# Tuning an antibody against a bacterial VOC domain-containing protein

The target is a bacterial VOC domain-containing protein: MKFTLVGMAVAAESPAASAAWFAEHFGFVVGVDLGWYVNTQHAEHPNLSLDFVQRDHASWPAVTRGRTVAGTLLAFLVADVDAEFARLSAAGLEVVLPPVTEPWGQRRFQLAGPDGLLVEVLQAVAPDPQWLAENGLGA

The starting antibody Fv, with each chain numbered sequentially, is: VH: QVQLVQSGAEVKKPGASVKVSCKAFGYPFMLYYIHWVRQAPGQGLEWVGWITTDDGATNYAQKFQGRVTMTRDTSISTAYMELSRLRSDDTAVYYCARSRETFYGFHILDYWGQGTMVTVSS VL: DIQMTQSPSSVSASVGDRVTIACRASQSISIPVNWYQQRPGKAPQLLIYAANRLQSGVPSRFSGSGSGTDFTLTINSLQPEDFATYYCQQGQSLPLTFGGGTKLEIK

The two are predicted to dock like this:
């Protein structure tokens, strides 16, 4: 499959509020705002779109209307996860998983995003050698 | 502040080519299509085509197919339109304008350049 | 191609009047039209997008409405600076197409 744009449509109570949250805290640039639909993109990743669609809008299949976001996590791999945590927690964002170093080689935290969207910020770190051995991945 | 600044007026003879530039300021150039729209004296607006600024893909109106080439230089945030085999009925003001690149497929031309007069006279 | 037909081609009105400009698409469109204002000797400027949303900085005396094939631009309490030509535009399918324009002359 050859494509020029990849993205996700996220159900939102207020598309403008959700877009502003990502613009303010994650550096997304708000584009088209139709009220029921708001487009965002990040200038460093122009082929990726994060769009917000009012959850009751008819563009959703009837079976999916009115739902909050579930079973979905949006993740950001960053150079310094602890610096991002300090910044985002100081801005008052709701932390649902505090920073933790996982044995599989991630240091990560999670935030409650708009409308049930889970947001993770993570940094690659060296995995635990014991965990690697127990999972058949040791060198 | 969003601004599109175009190159100056051109006078050409029939059969020649013209290349018009459109330099973007104050916004992430790579997130927007650049459209070209022309207006003959005393006439309405006519869409010529667009270029995607990130990968350079183009779409031209059928009447210009084979005569127009749109390019861009992302390092200086500039788009170009070249029209060849000029005829007297190509005399017009040529505008660039931007629209957001989205899945929606809906083109809103929210900011326009000042226009470039191209006069083709024998 | 989708053809856009504007009416009237010109209108003369007084300051304070209410003016309505019509735009008809040759086939039903699900993505509403945009409206542009062009002052003499100037580039067009976006006025209304998606049928009824005002561009930032546009005075509230401008409004738009419509769906399907029929769209209108309304100027309430006409001001001297509203002397211009107005164009509708469909952005749903390529080629993009514009109405023929409506020249508003203030008496």
């Amino acid at each position: 499959m050859k494509f020029t744009l990849v993205g996700m449509a996220v159900a939102a109570e207020s598309p403008a509020a959700s877009a502003a949250w990502f613009a303010e805290h994650f550096g997304f640039v708000v584009g088209v705002d139709l009220g029921w639909y708001v487009n965002t993109q990040h200038a460093e990743h122009p082929n990726l779109s994060l769009d917000f669609v009012q959850r009751d809008h008819a563009s959703w299949p009837a079976v999916t209307r009115g739902r909050t976001v579930a079973g979905t996590l949006l993740a950001f791999l960053v150079a310094d996860v602890d610096a991002e945590f300090a910044r985002l927690s100081a801005a008052g964002l709701e932390v649902v998983l505090p920073p933790v170093t996982e044995p599989w080689g991630q240091r990560r935290f999670q935030l409650a995003g708009p409308d049930g969207l889970l947001v993770e910020v993570l940094q690659a770190v060296a995995p635990d050698p014991q965990w690697l051995a127990e999972n058949g991945l040791g060198a | 502040q969003v601004q599109l600044v175009q190159s100056g007026a051109e006078v050409k003879k029939p059969g020649a080519s013209v290349k018009v530039s459109c330099k973007a300021f104050g916004y992430p150039f790579m997130l927007y299509y650049i459209h070209w729209v022309r207006q003959a004296p005393g006439q309405g607006l006519e869409w010529v085509g667009w270029i995607t600024t990130d990968d350079g893909a183009t779409n031209y109106a059928q009447k210009f197919q084979g005569r127009v080439t749109m390019t861009r230089d992302t390092s200086i945030s500039t788009a170009y339109m070249e029209l060849s085999r000029l005829r007297s009925d190509d005399t017009a003001v040529y505008y660039c304008a931007r629209s957001r690149e989205t899945f929606y497929g809906f083109h809103i031309l929210d900011y326009w350049g000042q226009g470039t007069m191209v006069t083709v006279s024998s | 191609d989708i053809q856009m037909t504007q009416s009237p081609s010109s209108v003369s009105a007084s300051v304070g009047d209410r003016v309505t400009i019509a735009c008809r698409a040759s086939q039903s469109i699900s993505i509403p039209v945009n409206w542009y204002q062009q002052r003499p000797g100037k580039a067009p400027q976006l006025l209304i997008y998606a049928a009824n949303r005002l561009q930032s900085g546009v005075p509230s005396r401008f409004s738009g409405s419509g769906s399907g094939t029929d769209f209108t631009l309304t100027i309430n309490s006409l001001q001297p600076e509203d002397f211009a030509t107005y164009y509708c535009q469909q952005g749903q399918s390529l080629p993009l197409t514009f109405g023929g324009g409506t020249k508003l002359e203030i008496k």

All structures and binding outcomes here are computational predictions, and none has been measured.

## 1. Heavy-chain Y104N

Y104N, in CDR-H3, is predicted to make the antibody bind worse than the starting design, our first baseline. Heavy-chain Tyr104 rests against the target's Trp36 and Tyr37, whereas the asparagine variant cannot be placed reliably. A short, polar amide is probably a poor partner for this aromatic patch, and tyrosine stays.

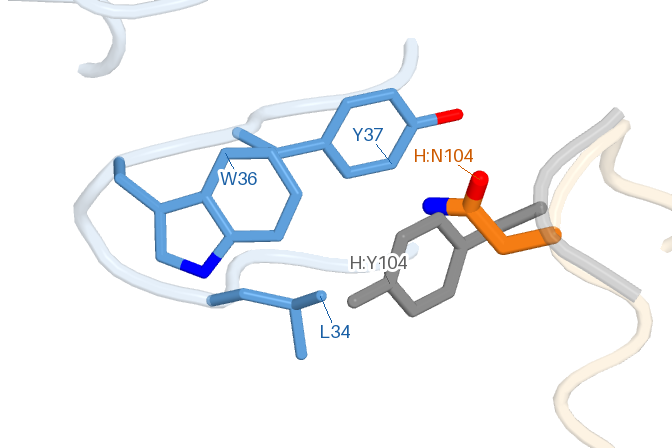
Heavy-chain Y104N, with the old side chain in gray, the new one in orange, and target Leu34, Trp36 and Tyr37 in blue. These views use one predicted model apiece and draw its polar contacts as dashes; a bond that most other predictions lack is treated as absent in the text.

## 2. Heavy-chain T52D

The likely effect of T52D, in CDR-H2, is stronger predicted binding. Neither threonine nor aspartate makes steady contact with the target here. Elsewhere, heavy-chain Glu101 gains a hydrogen bond to target Thr4 and a contact with Leu5, so the benefit may be indirect. T52D joins the baseline.

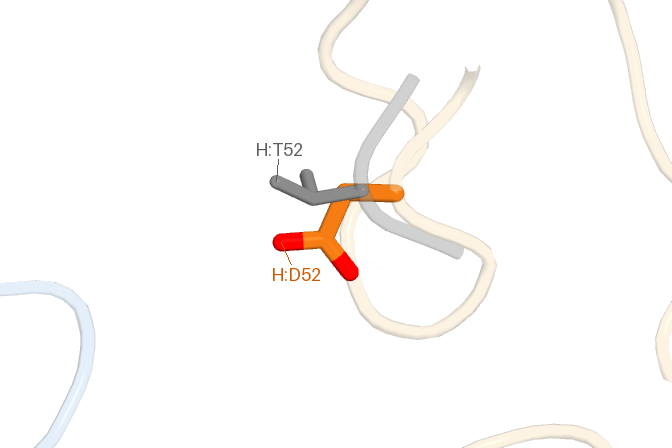
Heavy-chain T52D, with no target residue close enough to show.

## 3. Heavy-chain I108F

If I108F is introduced into CDR-H3, the computed verdict is a large impairment. Heavy-chain Ile108 only grazes target Val32, and with phenylalanine the complex has no dependable arrangement. So light a contact hardly explains the loss, though the larger ring might disturb the loop's shape. Isoleucine stays.

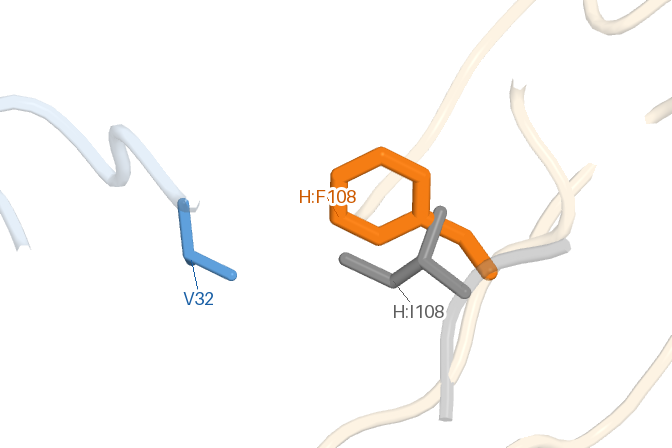
Heavy-chain I108F beside target Val32.

## 4. Heavy-chain F103W

The F103W variant is expected to bind far less strongly. In CDR-H3, heavy-chain Phe103 lies against the target's Leu5, Val6, Gly7 and Ser49, a surface formed mostly by strands. Tryptophan leaves the binding geometry uncertain, perhaps because its double ring is too large for that space. The baseline is unchanged.

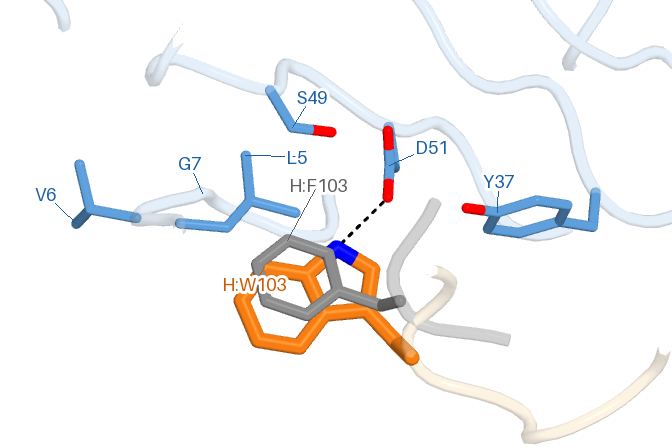
Heavy-chain F103W with target Leu5, Val6, Gly7, Tyr37, Ser49 and Asp51.

## 5. Heavy-chain D54Q

As a variant of the baseline, D54Q is modelled as about equally effective. Like the aspartate, this CDR-H2 glutamine touches target Pro46, and it adds a hydrogen bond to that residue's backbone. Heavy-chain Met30 also meets Pro46, while heavy-chain Glu101 loses touch with target Leu5. These changes may offset each other, and the mutation is not kept.

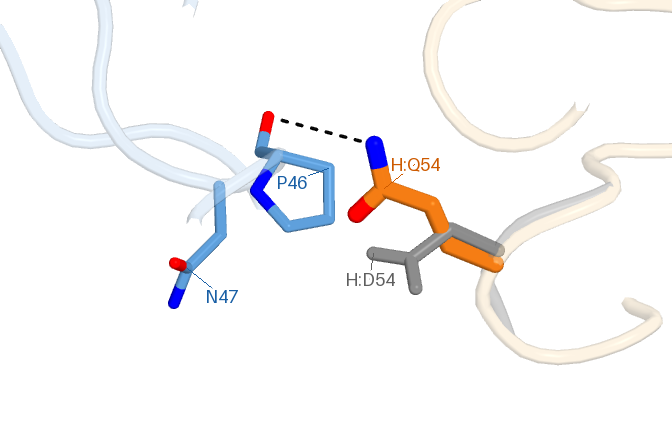
Heavy-chain D54Q near target Pro46 and Asn47.

## 6. Heavy-chain R100W

Relative to the baseline, R100W makes the antibody a far poorer predicted binder. From CDR-H3, heavy-chain Arg100 hydrogen-bonds to the target backbone at Val29 and Val30, lies against Gly31, and also bonds to Asn39 and Gln41. The tryptophan variant yields no trustworthy placement. Its rigid ring presumably cannot replace arginine's reach and spread of hydrogen-bond donors, so arginine stays.

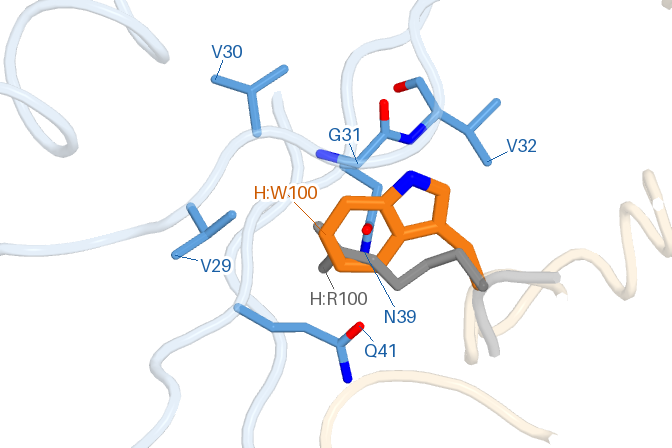
Heavy-chain R100W with target Val29 through Val32, Asn39 and Gln41.

## 7. Light-chain R53H

R53H, in CDR-L2, is predicted to make the antibody bind far worse. Light-chain Arg53 forms a salt bridge with target Asp33, hydrogen-bonds to the backbone of Asp33 and Leu34, and leans on Leu34. With histidine, the antibody's position on the target is unclear. The short, polar ring may fit this target loop poorly, and the mutation is dropped.

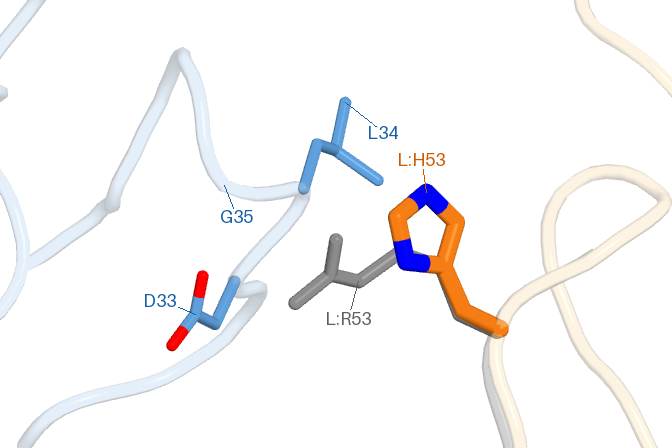
Heavy- and light-chain pose from the baseline, overlaid with light-chain R53H near target Asp33, Leu34 and Gly35.

## 8. Heavy-chain E101R

The expected effect of E101R, in CDR-H3, is that binding gets stronger. Heavy-chain Glu101 hydrogen-bonds to target Thr4 and touches Leu5. Arginine instead bonds to the target backbone at Thr4 and Pro46 and to Asn47, and makes a backbone hydrogen bond with Gln41. Its long, donor-rich side chain seems well suited to bridging these target loops.

Nearby, heavy-chain Asp54 trades its contact with target Pro46 for a hydrogen bond to Asn47, and heavy-chain Met30 settles against Pro46. E101R is carried forward.

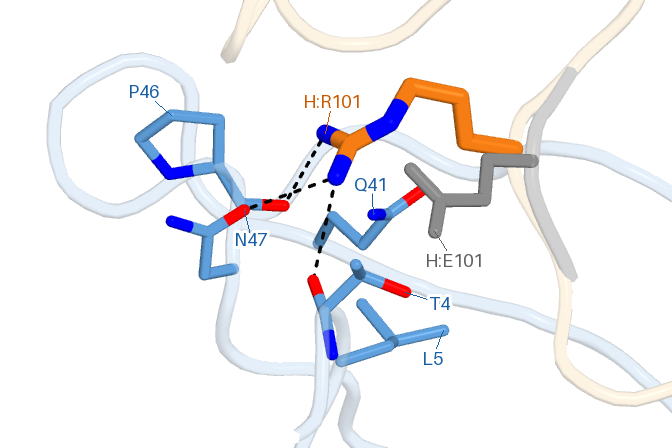
Heavy-chain E101R among target Thr4, Leu5, Gln41, Pro46 and Asn47.

## 9. Heavy-chain Y104L

With Y104L introduced, the computed verdict is improvement. Tyrosine touches the target's Trp36 and Tyr37, while leucine keeps only Tyr37, and light-chain Tyr49 gains a contact with target Leu34. Taken with the asparagine result, this suggests that the site favors nonpolar character and does not need a ring. Y104L enters the baseline.

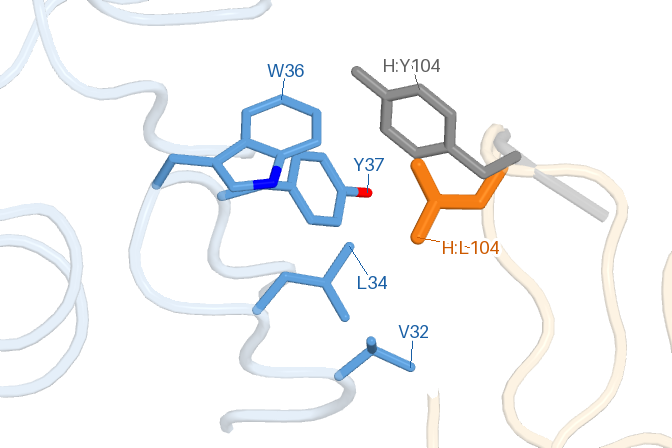
Heavy-chain Y104L with target Val32, Leu34, Trp36 and Tyr37.

## 10. Light-chain R53L

The R53L variant is predicted to bind about as strongly as the baseline. Leucine keeps the contact with target Leu34 but gives up the Asp33 salt bridge and the backbone hydrogen bonds. Losing those bonds is therefore unlikely to explain the histidine result alone. A nonpolar fit against Leu34, which arginine's stem can also supply, may matter more. Arginine is retained.

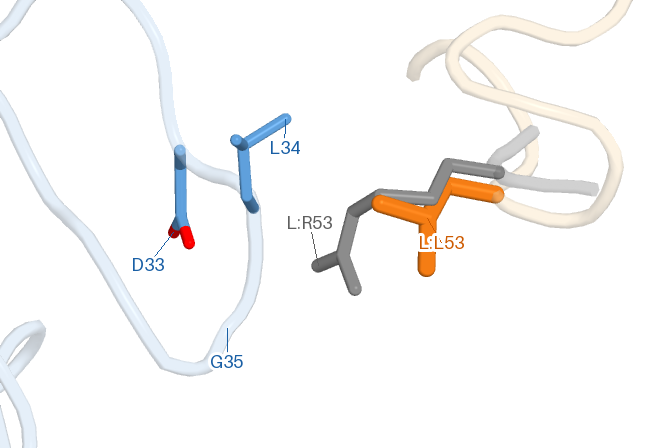
Light-chain R53L beside target Asp33, Leu34 and Gly35.

## 11. Heavy-chain L104F

As a variant of the baseline, L104F is a comparable binder in the prediction. Phenylalanine reaches beyond target Tyr37 to Leu34 and Trp36. Heavy-chain Phe106 gains a contact with target Val32, and heavy-chain Arg101 a backbone hydrogen bond with target Asn39.

In exchange, Arg101 loses its bond to target Asn47, and heavy-chain Arg100 and Thr102 lose their links to Asn39. Wider contact at one position appears to cost contacts along the loop. Leucine stays.

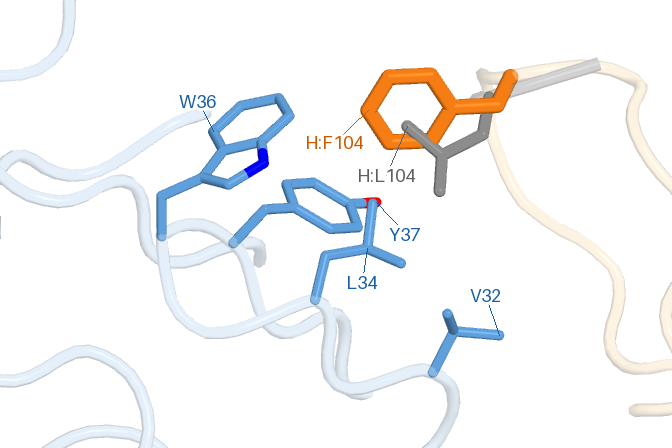
Heavy-chain L104F with target Val32, Leu34, Trp36 and Tyr37.

## 12. Heavy-chain M30W

Relative to the baseline, M30W in CDR-H1 gives a far poorer modelled binder. Methionine touches target Pro46. Tryptophan keeps that contact, presses against target Ala43 and hydrogen-bonds to its backbone, while heavy-chain Leu31 loses Ala43. The bulky ring may crowd its neighbor, but the contacts do not account for so large a drop. Methionine stays.

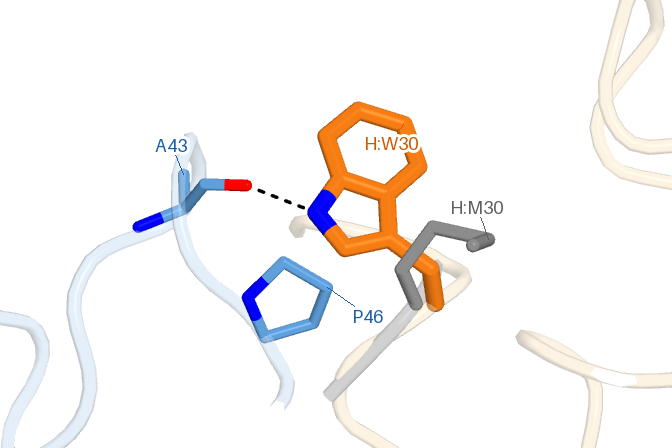
Heavy-chain M30W beside target Ala43 and Pro46.

## 13. Heavy-chain F103L

F103L is predicted to make the antibody bind better. Leucine holds on to the target's Leu5 and Gly7 and gives up Val6 and Ser49, while heavy-chain Phe106 gains a contact with target Val32. Given how tryptophan fares here, a smaller side chain plausibly lets CDR-H3 sit more comfortably. F103L joins the baseline.

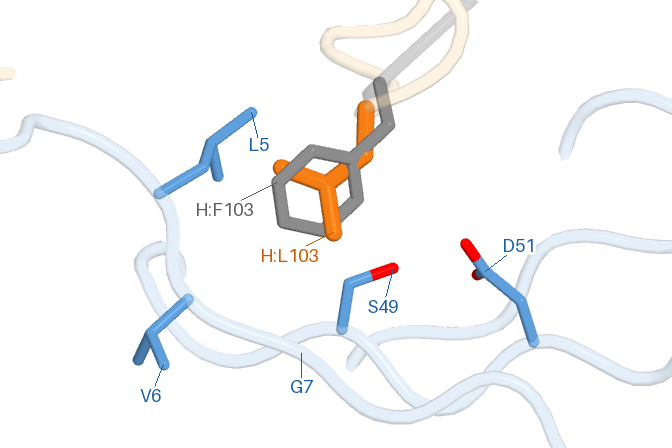
Heavy-chain F103L with target Leu5, Val6, Gly7, Ser49 and Asp51.

## 14. Light-chain P32W

With P32W, in CDR-L1, expected binding gets neither clearly stronger nor weaker. Proline has no lasting contact with the target, whereas tryptophan reaches its Leu34. However, heavy-chain Phe106 loses target Val32 and Leu34, and heavy-chain Arg101 loses its bond to the target's Thr4 backbone. The new contact seems only to replace existing ones, and proline stays.

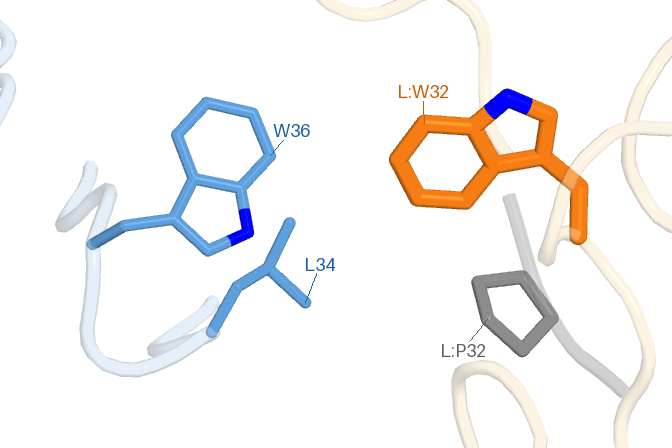
Light-chain P32W near target Leu34 and Trp36.

## 15. Heavy-chain M30L

If M30L is introduced, the computed verdict is essentially no change. Leucine rests on target Pro46 as methionine does, suggesting that either medium-sized nonpolar side chain will serve. The baseline keeps methionine.

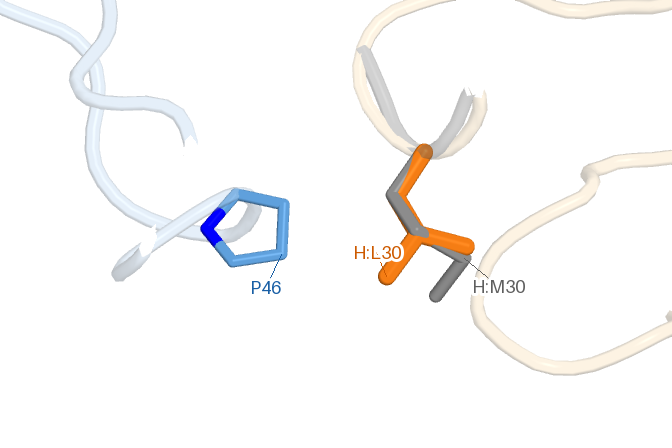
Heavy-chain M30L beside target Pro46.

## 16. Heavy-chain L104I

The L104I variant is expected to bind about as strongly as the baseline. Isoleucine preserves the contact with target Tyr37, although heavy-chain Phe106 loses target Val32. The site appears to tolerate either branching pattern, and leucine is retained.

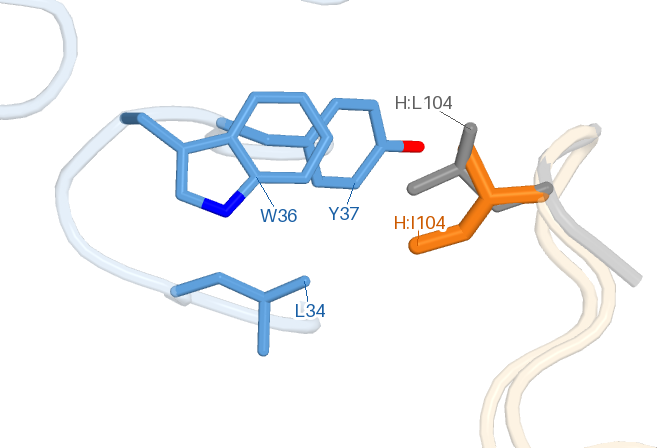
Heavy-chain L104I with target Leu34, Trp36 and Tyr37.

## The final design

The best design carries heavy-chain T52D, E101R, F103L and Y104L. It is predicted to bind far better than the start, with a confidently modelled interface.

Its sequence is: VH: QVQLVQSGAEVKKPGASVKVSCKAFGYPFMLYYIHWVRQAPGQGLEWVGWIDTDDGATNYAQKFQGRVTMTRDTSISTAYMELSRLRSDDTAVYYCARSRRTLLGFHILDYWGQGTMVTVSS VL: DIQMTQSPSSVSASVGDRVTIACRASQSISIPVNWYQQRPGKAPQLLIYAANRLQSGVPSRFSGSGSGTDFTLTINSLQPEDFATYYCQQGQSLPLTFGGGTKLEIK

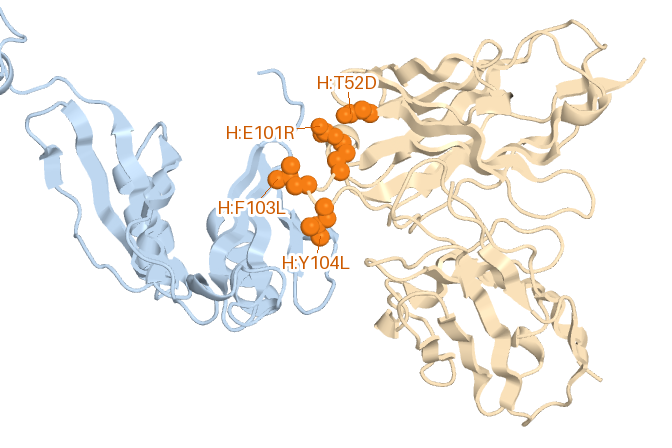
The final complex, with the target in pale blue, the antibody in pale orange, and side chains that differ from the start as orange spheres.

## What this target wants

The predictions favor an interface led by CDR-H3, with arginines reaching the target's backbone. Heavy-chain Arg100 engages the strand at Val29 and Val30, and heavy-chain Arg101 the loops at Thr4 and Pro46. Next to them, moderate nonpolar side chains do best: leucine at heavy-chain 103 against target Leu5 and Gly7, and leucine, isoleucine or phenylalanine at heavy-chain 104 against target Tyr37.

Around that core, the models favor methionine or leucine at heavy-chain 30 against target Pro46, and arginine or leucine at light-chain 53 against target Leu34. Aspartate at heavy-chain 52 helps without a steady contact of its own.

The predictions argue against tryptophan at heavy-chain 30, 100 or 103, phenylalanine at heavy-chain 108, asparagine at heavy-chain 104 and histidine at light-chain 53. On this target, a bulkier side chain that adds contacts tends to cost its neighbors theirs, with no gain in predicted binding.